# Shaping a two-helix minibinder for a Thermodesulfobium sensor

A lysine projects from one of the target's helices, and both helices of a 68-residue minibinder gather around it. The target is a Thermodesulfobium transcriptional regulator and histidine kinase sensor, possibly just one domain of the protein. All structures and effects on binding here are a model's estimates, and none has been measured.

Target sequence: MEITDVIPMSELRKLVEEIYEKFGFTGVVYKPDNFILVRSKEMGNALCPYIKDNSNSLMICSVAQQILGKDAFDSRETVINECDAEMVKFVIPIFVGSEFLGTIGGCGRLADDKDSVETFYISKLTGIDESEIKELAKTIKKISKDEMNEVISFIRNRIKPYIEQFTKTLKEIK

Starting binder: MSISRYERYNLERIERLRDRFLARVFRALQDFFDDDDADPDEIRRFFRRALKMLERMEKLFRRFRRDQ

Backbone model:
């Protein structure tokens, strides 16, 4: 069973674009193996594309997803934490019964109480000059706890009908 | 995906990420020794953050081993 058996790919694409357009996050759907199934076309800031496009620095994103994905899988709850660049990352686990189908989440914004990302660390991992990293980092927008609650509720409300309908269908054929 | 299949695939992936990360930390250490103008405070901040990442990964490995 895959997430696309429960939620159409077209709806997942719409959802990740709305996460970006309405809330300014990079929107992402991850498979259970933490590979990306679909992502918003635009990212939440101008720095993240340089991190993701570089195999030496992509680990900043990949390790964060492995950690938060495991936390969400174990708890069966939404997890809010940080990527290794200290930007906010959240993941919502998707279950049908005991079957884990992956996560939906967002990243690329800065918590209200953070001053900046670690520009020297990012510079060393990407090979990009730190002055350029500092300029790109200026595009990272802050996010409040209230807005975090809003985006999480928005996603949950969008996916809930699909999960409920598919769960009912499974129970009826058993 | 079953619980045991999820754990197997993700354990292998995080192991590869750890090895790649350690290689980058080692390369950064070599660069710092070769750079006479390196700022000691930036060096400390880099390795403090790198240690934080390694600690997060080790905690994750312990969780995978405990679940087996």

Each step edits the binder and is compared with the parent sequence, meaning the best design so far.

## The aromatic patch and the target's Pro32 loop

What does Phe46Ala do in the binder's second helix? Predicted binding is much weaker, and the edit is dropped. The binder's Phe46 rests against the target's Phe120, Tyr121 and Lys124, and with alanine there the model cannot place the binder reliably. The large ring probably anchors this end of the interface, filling space that a methyl group cannot.

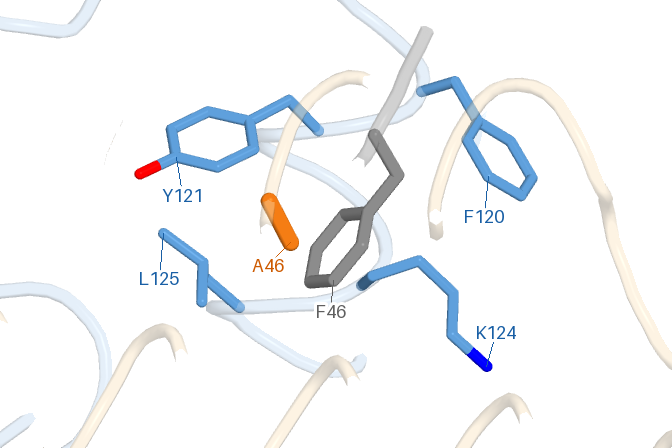
Phe46Ala beside the target's Phe120, Tyr121, Lys124 and Leu125, with the old side chain gray, the new one orange and target residues blue. Only one of the repeated predictions is pictured each time, with dashes for its possible hydrogen bonds; a bond that most other predictions lack is treated as absent in the text.

How does Tyr6Phe + Asn10Met fare in the first helix? The pair is expected to reduce affinity and is not kept. The binder's Tyr6 hydrogen-bonds to the target's Lys70 backbone and touches Pro32, Phe73 and Phe100, whereas phenylalanine meets only Pro32 and Asp33. The binder's Asn10 hydrogen-bonds to the target's Asn34, Gln66 and Pro32 backbone, while methionine merely leans on Asp33. Both edits remove polar groups, so either could be responsible.

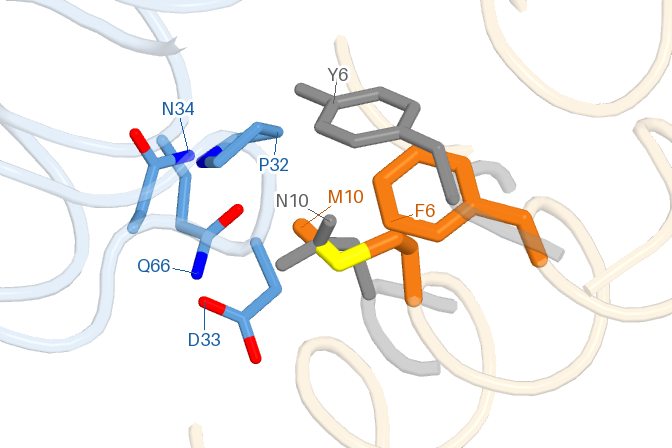
Tyr6Phe + Asn10Met near the target's Pro32, Asp33, Asn34 and Gln66.

## Along the first helix

What follows from Glu7Leu? The design is more likely to bind, by the model, and becomes the parent sequence. The binder's Glu7 formed a salt bridge with the target's Lys70, which leucine only grazes. The binder's Arg56 also loses its hydrogen bond to the target's Glu82 backbone. These contacts do not explain the gain, though an exposed salt bridge can be worth little, and leucine suits a helix well.

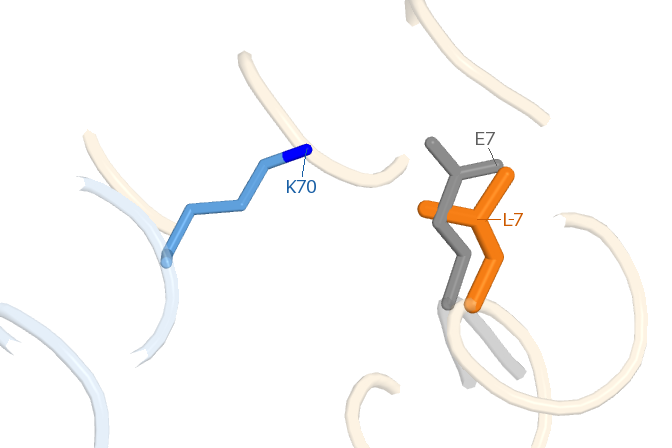
Glu7Leu next to the target's Lys70.

What comes of Met1Ala + Phe32Tyr? Predicted binding is about the same, so the parent sequence stays. The binder's Met1 touched the target's Pro32 and made a backbone hydrogen bond to Glu99, while its Phe32 lay against the target's Phe120 and Lys124. Neither replacement holds a lasting contact, and the binder's Arg24 and Arg45 lose polar links too. These outlying contacts seem dispensable.

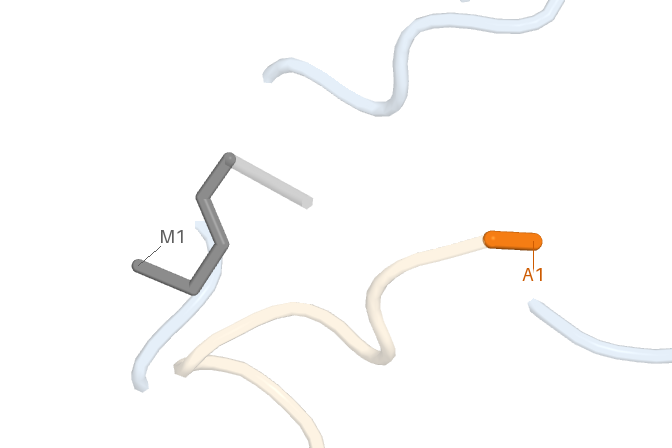
Met1Ala, with no target residue near enough to be drawn.

How does the binder take Phe32Lys? Predicted binding is weaker, and the edit is set aside. Lysine still reaches the target's Phe120 and Lys124, but it brings a positive charge close to that of Lys124. The binder's Phe46 also slips off the target's Leu125. Since tyrosine was tolerated here despite losing contact, repulsion is a likelier cause than the missing phenylalanine.

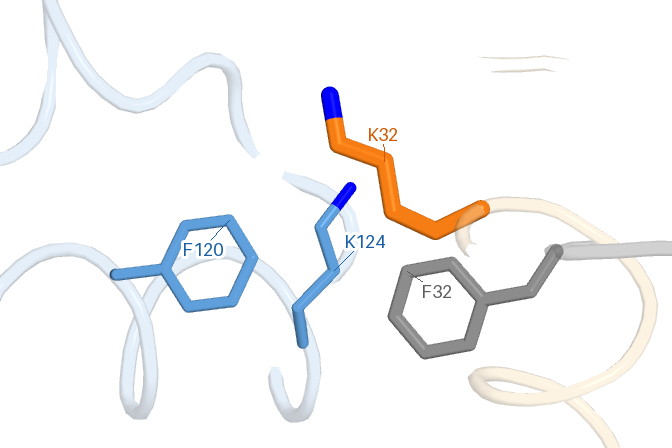
Phe32Lys beside the target's Phe120 and Lys124.

What is the effect of Asn10Asp + Phe21Asn? The design is far less likely to bind, by the model, and is discarded. No dependable binding arrangement emerges. Aspartate lacks the amide hydrogens that the binder's Asn10 can donate, and it puts a negative charge near the target's Asp33. The binder's Phe21 covered the target's Met59 and Tyr121, a greasy surface ill suited to a small polar asparagine. Either edit might account for the loss.

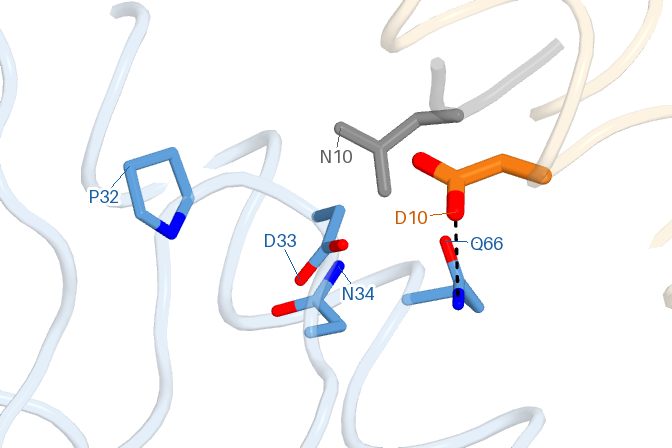
Asn10Asp among the target's Pro32, Asp33, Asn34 and Gln66.

## The edges of the site

Where does Arg24Leu + Asp67Gln lead? The pair is expected to enhance affinity, and both edits enter the parent sequence. In the first helix, Arg24 reached the backbone of the target's Lys124 and Leu125; leucine gives up those hydrogen bonds and settles against Asn56 and Met59. At the end of the second helix, glutamine replaces a salt bridge to the target's Lys70 with a hydrogen bond and removes a negative charge near the target's Asp74.

The binder's Tyr6 also gains hydrogen bonds to the target's Asn34 and Lys70 backbone. Better nonpolar packing and relief of repulsion are both plausible, and this step cannot separate them.

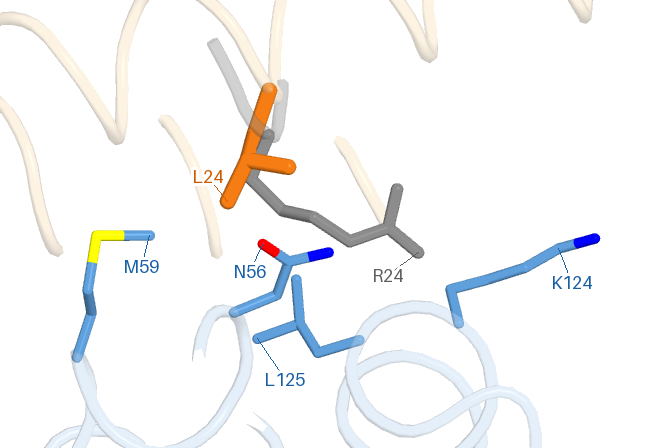
Arg24Leu with the target's Asn56, Met59, Lys124 and Leu125.

What happens with Tyr6Trp + Glu42Arg? Predicted binding is much weaker, and neither edit is retained. Tryptophan touches only the target's Asp33, abandoning tyrosine's contacts with Asn34, Lys70, Phe73 and Phe100. The binder's Met1 and Ile3 lose contacts too, suggesting that the start of the helix has shifted. In the second helix, Arg42 stays on the target's Phe120 and gains a salt bridge to Glu130, so an attractive new charge pair is no guarantee of a better design.

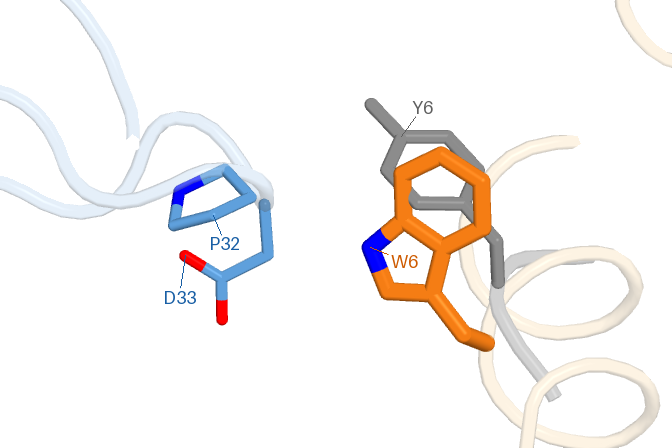
Tyr6Trp near the target's Pro32 and Asp33.

How does Ile3Arg + Leu60Val turn out? Predicted binding is stronger, and the pair is carried forward. The binder's Arg3 lies on the target's Phe73 as isoleucine did, and arginine can pair well with an aromatic face. In the second helix, the smaller Val60 keeps the target's Ile67 and Lys70 but releases Gln66. The binder's Met1 gains a backbone hydrogen bond with the target's Phe100, while Tyr6 loses its hydrogen bonds. The contacts do not reveal which edit helps.

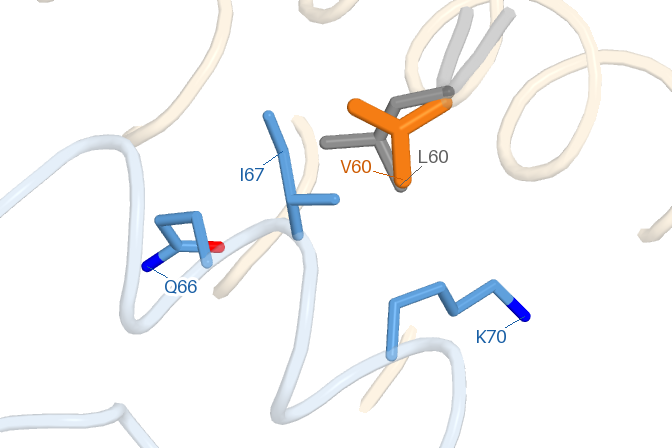
Leu60Val beside the target's Gln66, Ile67 and Lys70.

What does Tyr6Trp do by itself? Expected affinity hardly changes, and tyrosine stays. This time tryptophan keeps the target's Phe73 and Phe100, trading Lys70 for Pro32 and Asp33, while the binder's Met1 loses its bond to Phe100. The larger ring can apparently fit. That casts suspicion on Glu42Arg in the earlier pair, although the parent sequence has changed since then.

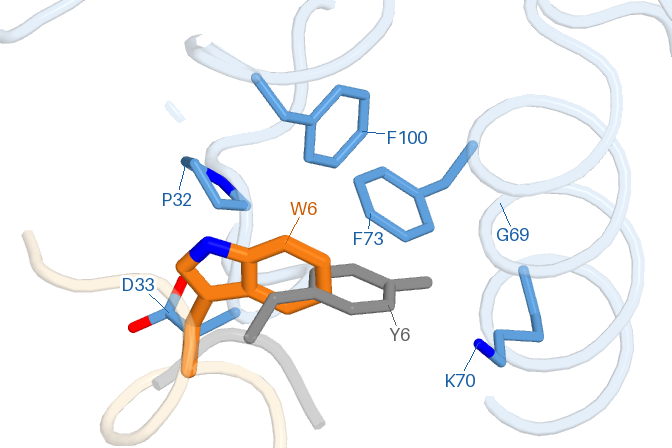
Tyr6Trp among the target's Pro32, Asp33, Gly69, Lys70, Phe73 and Phe100.

## The second helix and its neighbours

What does the model make of Arg45Phe + Gln67His? It finds the design far less likely to bind, and the pair is rejected. The binder's Arg45 lay on the target's Phe120 and formed a salt bridge with Glu130, while its Gln67 hydrogen-bonded to the target's Lys70. Phenylalanine cannot pair with a charge, and histidine is less flexible than glutamine. With no trustworthy complex to inspect, the cause remains open.

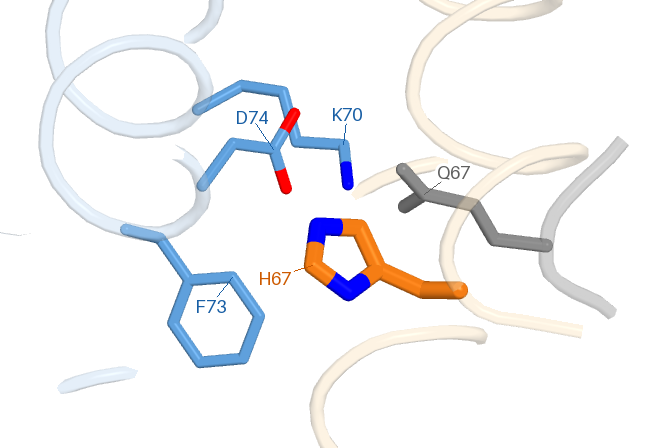
Gln67His near the target's Lys70, Phe73 and Asp74.

What results from Phe32Leu + Met53Gln? Predicted binding holds roughly level, and the parent sequence is unchanged. The binder's Leu32 touches the target's Phe120 as well as Lys124, again suggesting that this position needs no ring. The binder's Gln53 keeps the target's Asp84 but loses methionine's nonpolar contacts with Met59 and Val63. New first-helix contacts with the target's Lys124 and Leu125 may offset that loss.

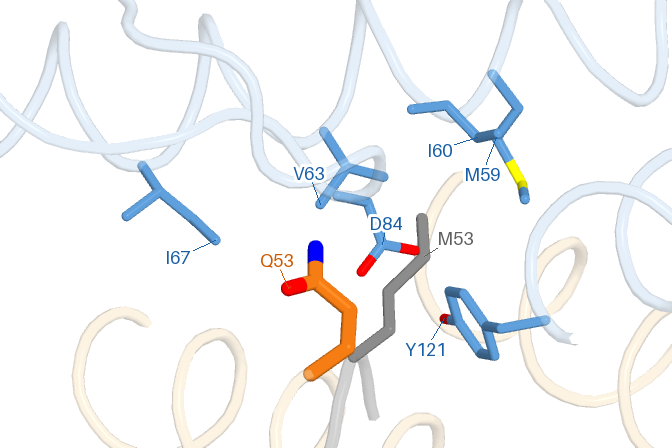
Met53Gln near the target's Met59, Ile60, Val63, Ile67, Asp84 and Tyr121.

What about Arg3Glu, near the binder's N-terminus? It is expected to reduce affinity, so arginine remains. Glutamate still touches the target's Phe73, but a negative charge probably suits that ring, and the nearby acidic Asp74 and Glu99, less well. Farther away, the binder's Leu24 leaves the target's Leu125 and its Arg45 parts from Glu130, while Tyr6 and Gln67 gain hydrogen bonds.

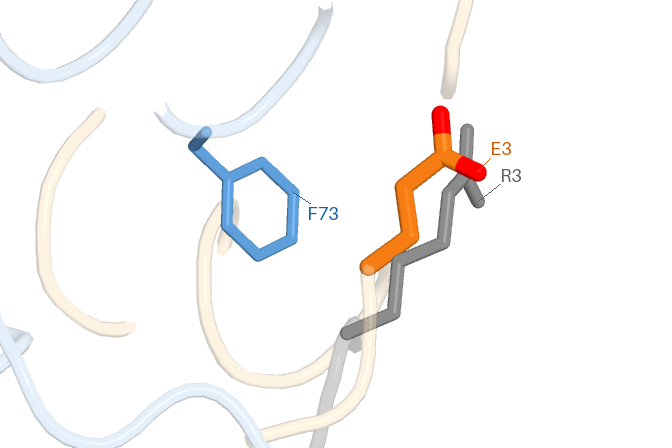
Arg3Glu against the target's Phe73.

How does Lys59Arg play out in the second helix? Predicted binding is much weaker, and the binder keeps its lysine. Neither side chain makes a persistent contact with the target, and the charge is unchanged. The contacts offer no explanation.

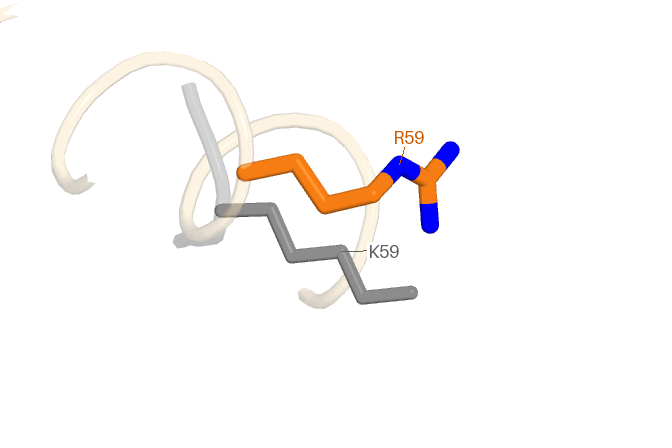
Lys59Arg, with no target residue close enough to appear.

What does Arg63Met bring? The edit is expected to reduce affinity sharply and is not adopted. The binder's Arg63 runs along the target's Lys70 and forms salt bridges with Asp71 and Asp74. Methionine preserves the packing but cannot pair with either aspartate. The binder's Arg45 also loses the target's Glu130, and new hydrogen bonds from Tyr6 and Gln67 do not compensate. The positive charge at position 63 is probably what matters.

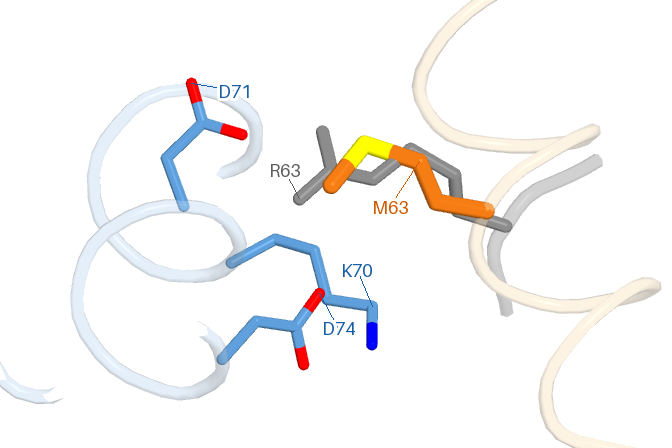
Arg63Met beside the target's Lys70, Asp71 and Asp74.

What changes with Ala28Ile + Phe64Tyr? The design is about as likely to bind, by the model, so the parent sequence stands. The binder's Ile28 reaches the target's Lys124, where alanine had no regular contact. Its Tyr64 stays against the target's Lys70 and adds a hydrogen bond to Gln66. Meanwhile, the binder's Met1 loses its bond to the target's Phe100, and Arg49 loses packing on Asp84, so gains and losses may cancel.

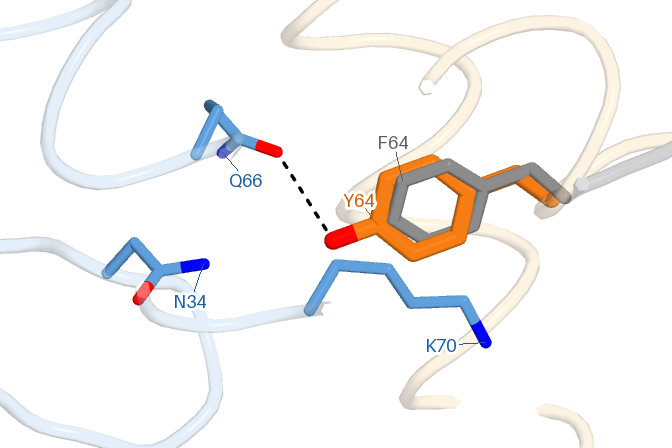
Phe64Tyr near the target's Asn34, Gln66 and Lys70.

## The whole interface

The best design carries Ile3Arg + Glu7Leu + Arg24Leu + Leu60Val + Asp67Gln. Its predicted binding is much stronger than the starting binder's, and the model is confident in its interface.

Final binder: MSRSRYLRYNLERIERLRDRFLALVFRALQDFFDDDDADPDEIRRFFRRALKMLERMEKVFRRFRRQQ

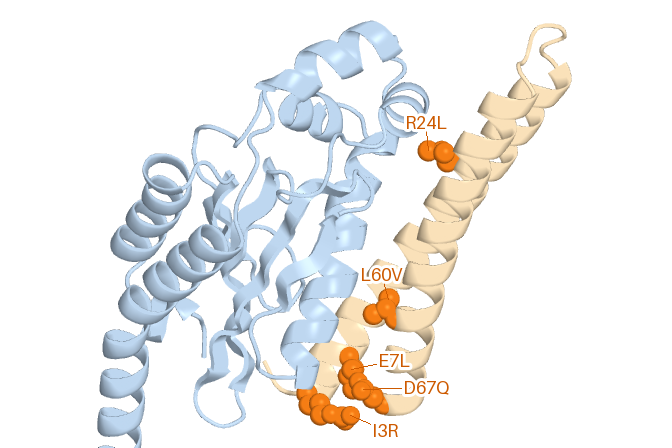
The final complex, with the target pale blue, the binder pale orange and side chains that differ from the start as orange spheres.

The predictions most clearly favor two binder residues: a large ring at 46 against the target's Phe120, Tyr121 and Leu125, and arginine at 63 facing Asp71 and Asp74. Leucine is preferred to glutamate at binder position 7, and arginine to glutamate at 3.

Paired edits give softer support to the binder's Asn10 at the target's Pro32 loop, Phe21 and Leu24 over Met59, Arg45 near Glu130, and Val60 and neutral Gln67 beside Lys70. Binder position 6 accepts tyrosine or tryptophan against the target's Phe73 and Phe100. The binder's Arg49 and Arg56 pair with the target's Asp84, though neither was edited.

The predictions argue against shrinking binder position 46, neutralizing 63, or placing lysine at 32 beside the target's Lys124, where uncharged residues seem tolerated. They also favor leaving the binder's Lys59 and, less certainly, Glu42 as they are.